Engineer: The target is dihydrolipoamide acyltransferase from an unclassified Mycobacterium, possibly one domain of it: MPFVYKIKIPKLGMAVEAATLSAWLVEDGQTIAAGEPLYVAATDKVDQEITSPVSGVVKLIGVVEENYPAGTLIAEITAQ
The starting antibody Fv, numbered sequentially along each chain, is: VH: QVQLQESGPGLVAPSQSLSITCTVSGFSLTKYRVNWVRQPPGKGLEWLGMITIKGKTKYNSALKSRLSISKDNSKSQVFLKMNSLHTDDTARYYCARVKLLSMDYWGQGTTLTVSS VL: DIVLTQSPASLSASVGETVTITCRASGNNRRNLAWYQQKQGKSPQLLVYYASRLADGVPSRFSGSGSGTQYSLKINSLQPDDFGSYYCQHYKFGPWTFGGGTKLEIK

Computed backbone of the complex, before any changes:
Amino acid sequence: MPFVYKIKIPKLGMAVEAATLSAWLVEDGQTIAAGEPLYVAATDKVDQEITSPVSGVVKLIGVVEENYPAGTLIAEITAQ
Amino acid sequence: QVQLQESGPGLVAPSQSLSITCTVSGFSLTKYRVNWVRQPPGKGLEWLGMITIKGKTKYNSALKSRLSISKDNSKSQVFLKMNSLHTDDTARYYCARVKLLSMDYWGQGTTLTVSS
Amino acid sequence: DIVLTQSPASLSASVGETVTITCRASGNNRRNLAWYQQKQGKSPQLLVYYASRLADGVPSRFSGSGSGTQYSLKINSLQPDDFGSYYCQHYKFGPWTFGGGTKLEIK
Repeated sequence: MPFVYKIKIPKLGMAVEAATLSAWLVEDGQTIAAGEPLYVAATDKVDQEITSPVSGVVKLIGVVEENYPAGTLIAEITAQ
Repeated sequence: QVQLQESGPGLVAPSQSLSITCTVSGFSLTKYRVNWVRQPPGKGLEWLGMITIKGKTKYNSALKSRLSISKDNSKSQVFLKMNSLHTDDTARYYCARVKLLSMDYWGQGTTLTVSS
Repeated sequence: DIVLTQSPASLSASVGETVTITCRASGNNRRNLAWYQQKQGKSPQLLVYYASRLADGVPSRFSGSGSGTQYSLKINSLQPDDFGSYYCQHYKFGPWTFGGGTKLEIK
């Protein structure tokens, strides 16, 4: 039974409540390995590269250049 | 499907201005950034600038005072303008779609010759 | 700005050989590096992004590697269609910069 892992915009600092989704580093439907770079999130100060926590097939939900509150669902990864 | 096509004047005199139009199809300018790149004859590639999804621009710092990039999302067009042309601006000019922090589709390019 | 230095500037090789082209960045590039192929008279085409990820439709005989300031593109089993110029390119949300290019010639 496949497990669907929810990928959410992280809280990048104590006072940082949102981040911009600056880029996807994979295509929708691509298979990604755990630890591979998945996307770039940006704040006022820095871009941060975020890696996948699991291996699986990616479904992209978030839109590039949109600003999202921390905790917003932006992708799902279906593990086997 | 994804296509970019540049259209420009071909030949321009020094000190005049360049306008090139990049017409895109198969994707929306509301979802992808676009770069401009040029290549002088027999030489390498030079980045000119970018227009973002939300219409913000960034420019090559050496050329910034002479460049202007804009777009019309509804017409699927991106525009490059360059003022005060020199013979050194003779090059092939490309537009390219930005995806995955790279340029995955390029136009065929249009040649600009700056000559008296 | 990051300066990219490619080597060699030109290279001759035979069909079936394996070649490696290098790109050195003047500062830590954090794998924000792409490789492009340009055949004579044609537009550049994306081969590799994020240092090591193959673009869609690129044969697996192409591979990119590297981190920090040192990056390379390897082409296994050269085919006739692989000859042309190769460029590395840095991106960090602008400005973008290109290496000087490597011309790969048959022989």

Analyst: Every structure and binding outcome here is computed rather than measured.

Engineer: Does heavy Arg33Ser + light Tyr49His + light Tyr50Phe diminish binding?

Analyst: Yes, predicted binding falls sharply, with no reliable pose. Heavy Arg33 forms a salt bridge with target Glu65 and hydrogen-bonds to the target's Ser22 backbone, while light Tyr50 hydrogen-bonds to target Glu49. Serine lacks the charge and phenylalanine the hydroxyl, though no single mutation can be blamed.

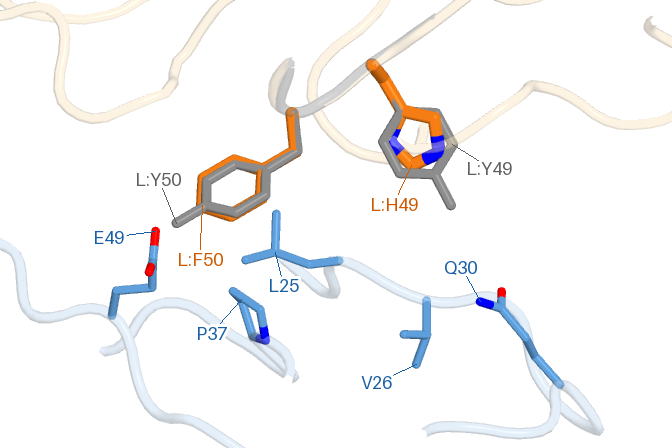
Light Tyr50Phe + Tyr49His, overlaid on the earlier pose, with old side chains gray, new ones orange and target residues, including Leu25 and Glu49, blue. These views use one predicted model apiece and draw its polar contacts as dashes; the discussion ignores those that don't recur across predictions.

Engineer: Would heavy Arg33Val alone make the binder better?

Analyst: Probably not; it looks far worse and finds no convincing placement. Valine is short and neutral, so this CDR-H1 position presumably loses its polar hold on target Glu65 and Ser22.

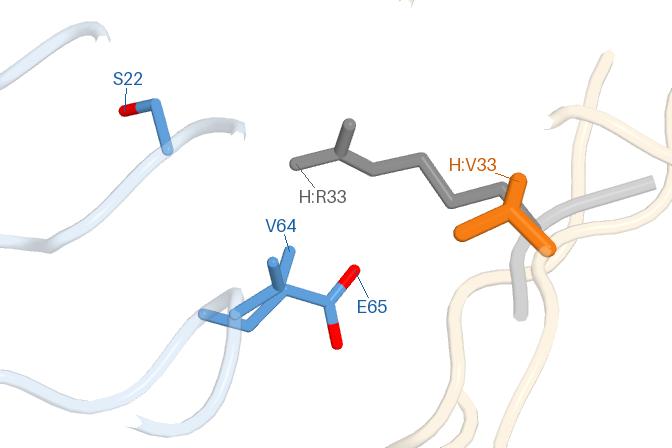
Heavy Arg33Val beside target Ser22, Val64 and Glu65.

Engineer: I only have budget for improvements. Does heavy Leu100Arg + heavy Leu101Met + light Arg30Pro qualify?

Analyst: It doesn't; modelled binding drops steeply and the pose is uncertain. The two CDR-H3 leucines cover target Ala23, Leu25, Val26 and Glu27. Arginine may suit that largely hydrophobic patch poorly, but the other mutations could also contribute.

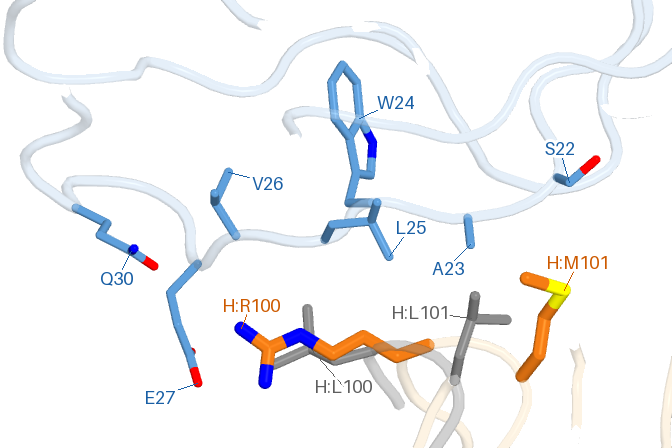
Heavy Leu100Arg + Leu101Met near target Ala23, Leu25, Val26 and Glu27.

Engineer: Is binding diminished in the light Tyr49Asn variant?

Analyst: Yes, it is predicted to weaken, without a dependable pose. This framework tyrosine only grazes target Leu25 and Gln30, so its contacts don't explain the loss. Its ring may support neighbouring loops.

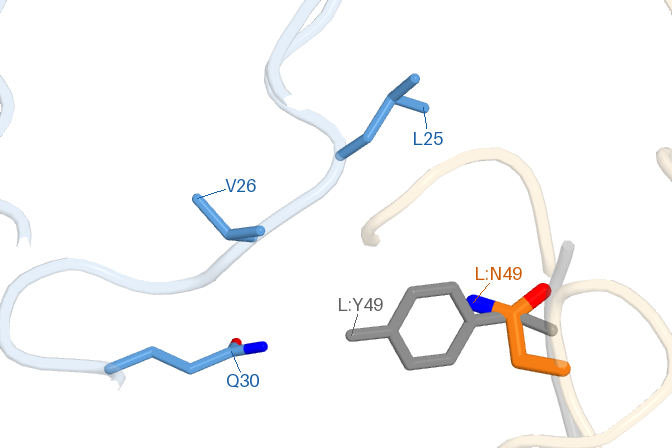
Light Tyr49Asn near target Leu25, Val26 and Gln30.

Engineer: Would heavy Thr52Lys + heavy Leu100Met + light Gly94Phe improve the binder?

Analyst: Probably, yes, and it becomes the current lead. Heavy Lys52 in CDR-H2 rests against target Glu65, which threonine hardly reaches. Heavy Met100 keeps leucine's contacts, and light Phe94 makes no lasting contact. Elsewhere, light Asn32 gains a hydrogen bond to target Glu49, while heavy Leu101 leaves target Leu25 and light Phe93 leaves target Asp47. This trial cannot apportion the credit.

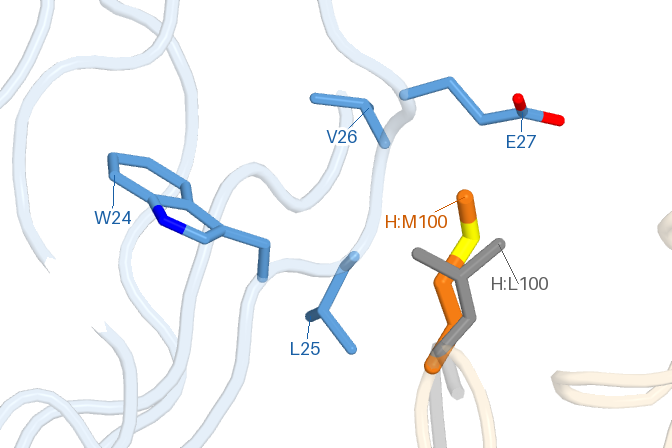
Heavy Leu100Met beside target Leu25, Val26 and Glu27.

Engineer: Does heavy Arg33Val + heavy Lys52Thr + light Tyr91Lys qualify for my budget?

Analyst: It doesn't; expected binding falls far below the current lead's, with no trustworthy pose. Both heavy mutations remove positive side chains touching target Glu65. Lysine at light 91, where tyrosine has no stable contact, apparently cannot compensate here.

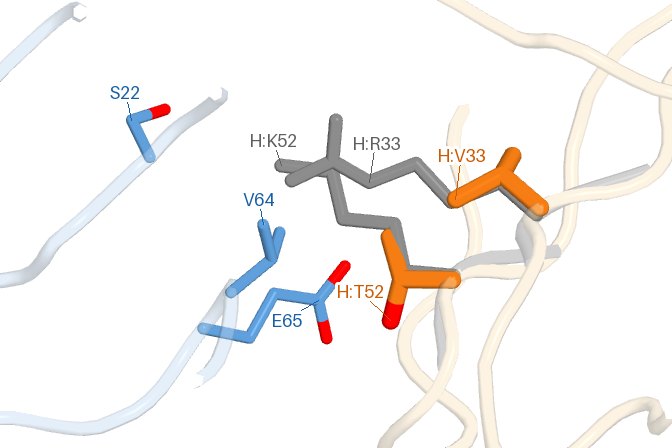
Heavy Arg33Val + Lys52Thr, overlaid on the earlier pose, near target Ser22 and Glu65.

Engineer: Does heavy Lys52Thr alone diminish binding?

Analyst: No, predicted binding is about the same, and the current lead keeps lysine. Threonine merely brushes target Glu65, so lysine's closer packing seems to add little in this setting.

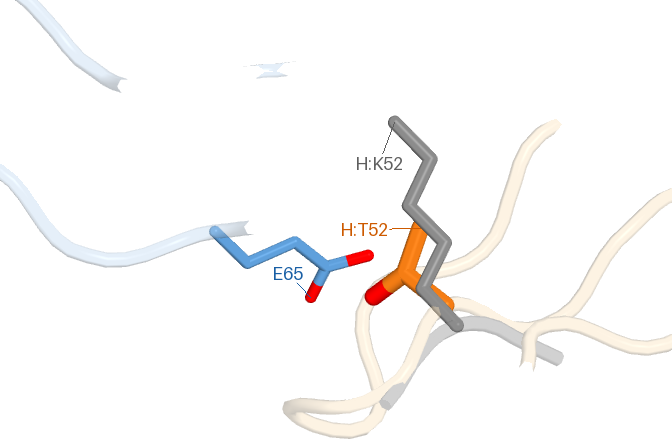
Heavy Lys52Thr beside target Glu65.

Engineer: Would heavy Lys52Trp make the binder better?

Analyst: Probably not; it looks much worse, with no settled placement. Lysine and threonine both fit beside target Glu65, which suggests that the bulky, rigid indole lacks room.

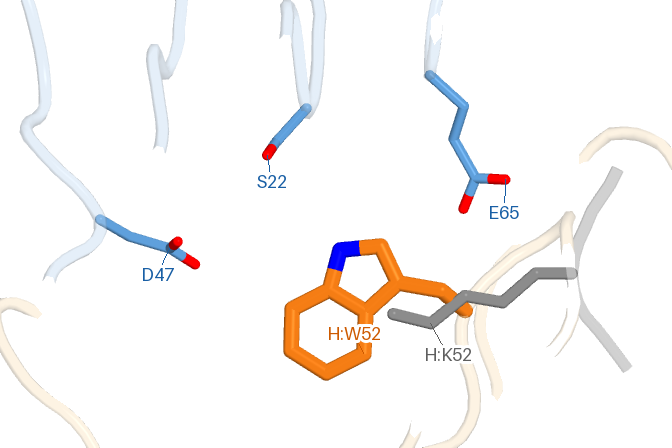
Heavy Lys52Trp near target Ser22, Asp47 and Glu65.

Engineer: Is heavy Arg33Val + heavy Lys52Thr + light Arg30Ser worth my budget?

Analyst: It isn't; computed binding drops heavily and no clear pose emerges. Light Arg30 only skims target Glu49, and heavy Lys52Thr alone is tolerated, so losing heavy Arg33's bridge to target Glu65 is the likeliest cause.

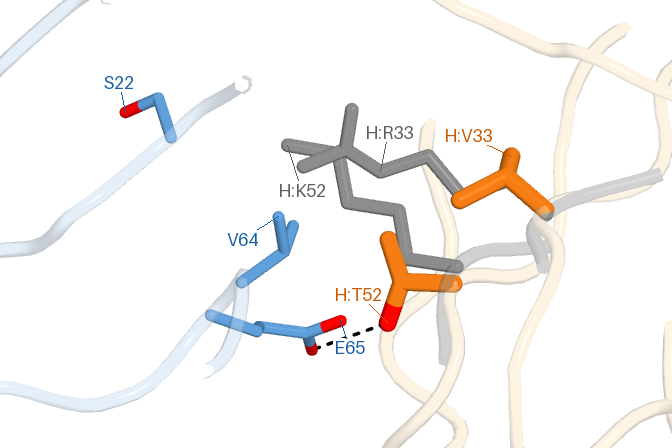
Heavy Arg33Val + Lys52Thr near target Ser22, Val64 and Glu65.

Engineer: Is binding diminished with heavy Arg33Val + light Tyr91Lys + light Pro95Leu?

Analyst: No, predicted binding is greatly enhanced, and this becomes the current lead. The pose shifts, and light Lys91 in CDR-L3 takes over the salt bridge to target Glu65. Heavy Val33 and Met50 pack against that glutamate, and heavy Lys52 hydrogen-bonds to its backbone. Heavy Ile53 moves from target Val64 and Glu65 to Val63.

The earlier variant pairing heavy Val33 with light Lys91 has heavy Thr52 and light Pro95. The exchange therefore seems to need heavy Lys52, light Leu95 or both. The leucine has no persistent target contact, but replacing proline could let its loop rearrange.

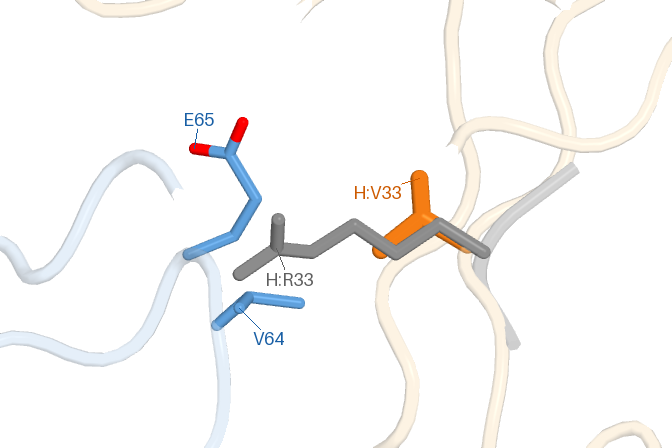
Heavy Arg33Val near target Val64 and Glu65, with the old binder overlaid on the new pose.

Engineer: Would light Arg30Ser alone improve on that?

Analyst: Probably, yes, and it joins the current lead. This CDR-L1 serine keeps arginine's hydrogen bond to the target's Asp47 backbone and also nestles against that residue, while light Tyr50 gains contact with target Val40. The smaller side chain may allow a closer fit.

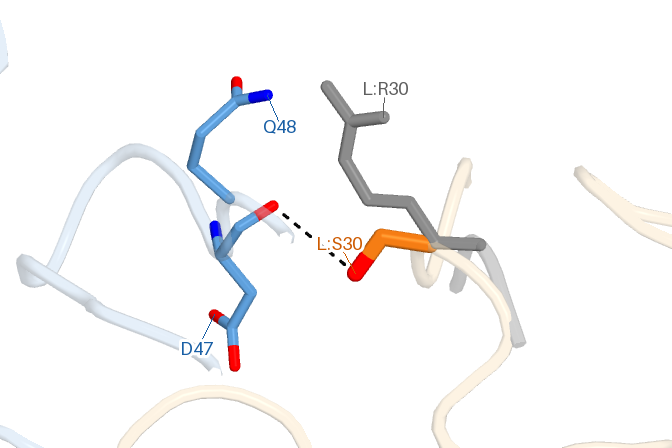
Light Arg30Ser beside target Asp47 and Gln48.

Engineer: Does heavy Lys99Arg + light Arg31Lys + light Tyr50Arg earn a place in my budget?

Analyst: It doesn't; modelled binding goes down. Heavy Arg99 preserves the salt bridge to target Glu27, and neither residue at light 31 engages the target. Light Arg50 forms a salt bridge with target Glu49 but gives up tyrosine's packing against Val40 and Glu49. Heavy Met100 also loses target Val26, and light Arg53 its bond to the target's Leu25 backbone. The new charge pair may not repay those losses.

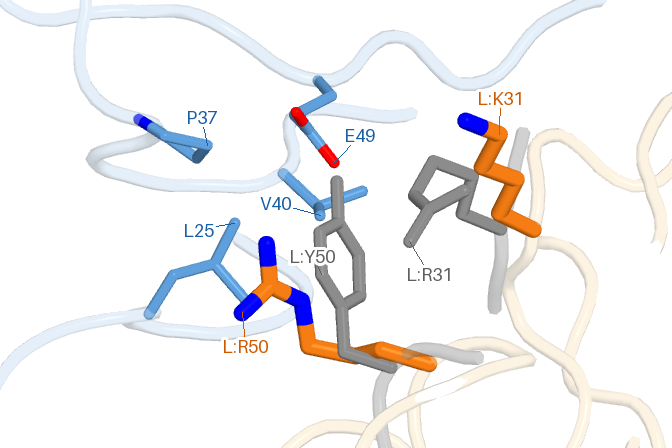
Light Tyr50Arg + Arg31Lys with target Leu25, Val40 and Glu49.

Engineer: Does heavy Ile53Ala + heavy Met100Leu + light Lys91Tyr diminish binding?

Analyst: Yes, severely in the prediction, leaving no credible pose. With valine at heavy 33, removing light Lys91 takes away the salt bridge to target Glu65, a plausible main cause. Alanine at heavy 53 also offers target Val63 less surface.

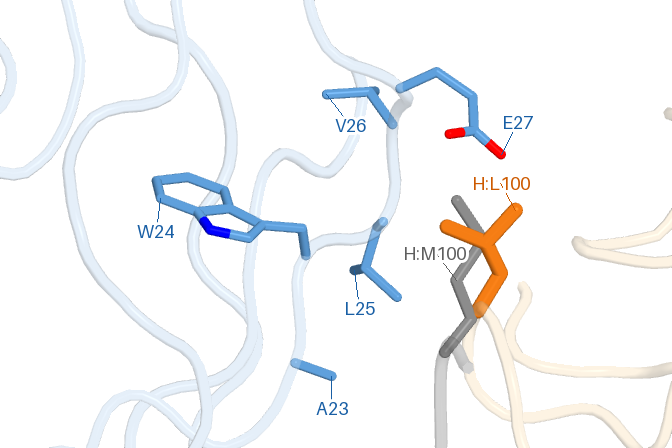
Heavy Met100Leu near target Leu25 and Val26.

Engineer: Would heavy Met100Val make the binder better?

Analyst: Probably not; it looks unchanged, so methionine stays. Methionine lies against target Leu25 and Val26, whereas valine only grazes Ala23, Trp24 and Leu25. Light Tyr50 also loses its packing against target Glu49. Close packing at heavy 100 appears dispensable.

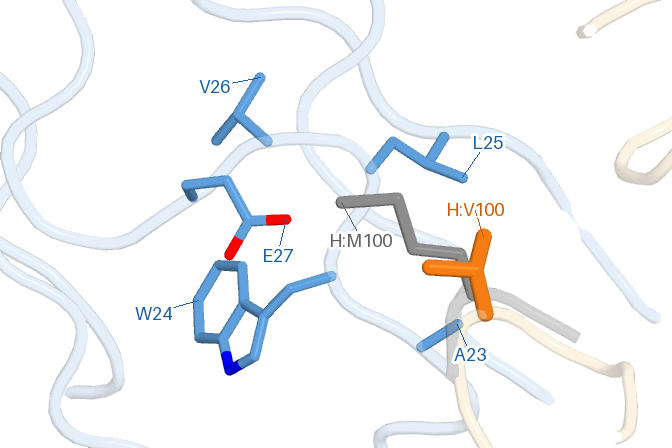
Heavy Met100Val near target Ala23, Trp24, Leu25 and Val26.

Engineer: Does heavy Met100Leu + heavy Leu101Thr + light Phe93Asp qualify as an improvement?

Analyst: It doesn't; expected binding plunges and the pose is unresolved. Heavy Leu101 covers target Ser22, Ala23 and Val40, and light Phe93 lies along target Ala42, Thr43 and Asp44. Threonine offers less hydrophobic surface, and aspartate may be repelled by target Asp44 and Asp47, though neither effect is isolated.

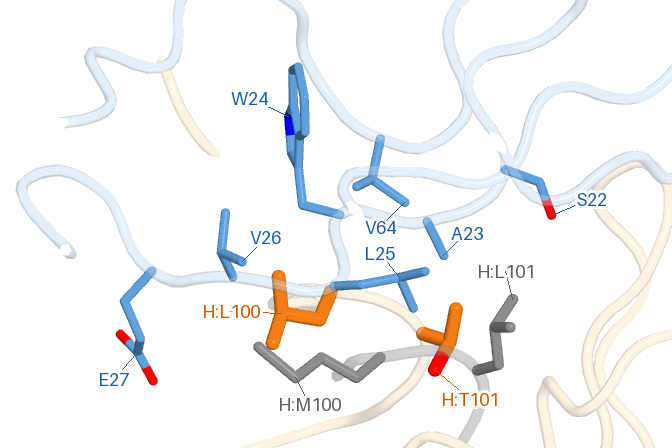
Heavy Met100Leu + Leu101Thr near target Ser22, Ala23 and Leu25.

Engineer: Which design is best overall?

Analyst: The current lead, with heavy Arg33Val + Thr52Lys + Leu100Met and light Arg30Ser + Tyr91Lys + Gly94Phe + Pro95Leu. It has a confidently modelled interface and is predicted to bind far better than the start: VH: QVQLQESGPGLVAPSQSLSITCTVSGFSLTKYVVNWVRQPPGKGLEWLGMIKIKGKTKYNSALKSRLSISKDNSKSQVFLKMNSLHTDDTARYYCARVKMLSMDYWGQGTTLTVSS VL: DIVLTQSPASLSASVGETVTITCRASGNNSRNLAWYQQKQGKSPQLLVYYASRLADGVPSRFSGSGSGTQYSLKINSLQPDDFGSYYCQHKKFFLWTFGGGTKLEIK

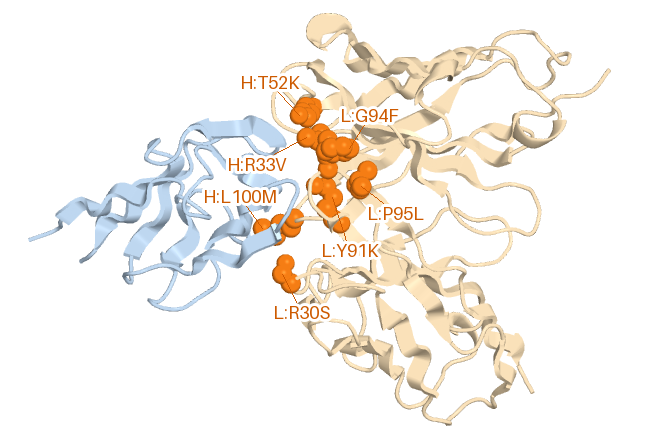
The final complex, with the target pale blue, the binder pale orange and mutated side chains as orange spheres.

Engineer: What does this target want from a binder?

Analyst: The predictions favor a positive partner for target Glu65, best supplied here by light Lys91, with heavy Val33, Met50 and Lys52 around the same glutamate. Heavy Lys99 pairs with target Glu27. The favored design also has hydrophobic packing from heavy Ile53 and Leu101, aromatic rings at light 50 and 93, and a small polar serine at light 30 beside target Asp47. Heavy 100 tolerates methionine or valine.

They disfavor leaving target Glu65 without a salt bridge, tryptophan at heavy 52 and asparagine at light 49. Arginine at heavy 100 or light 50 and aspartate at light 93 also look risky, although that evidence comes only from combined mutations.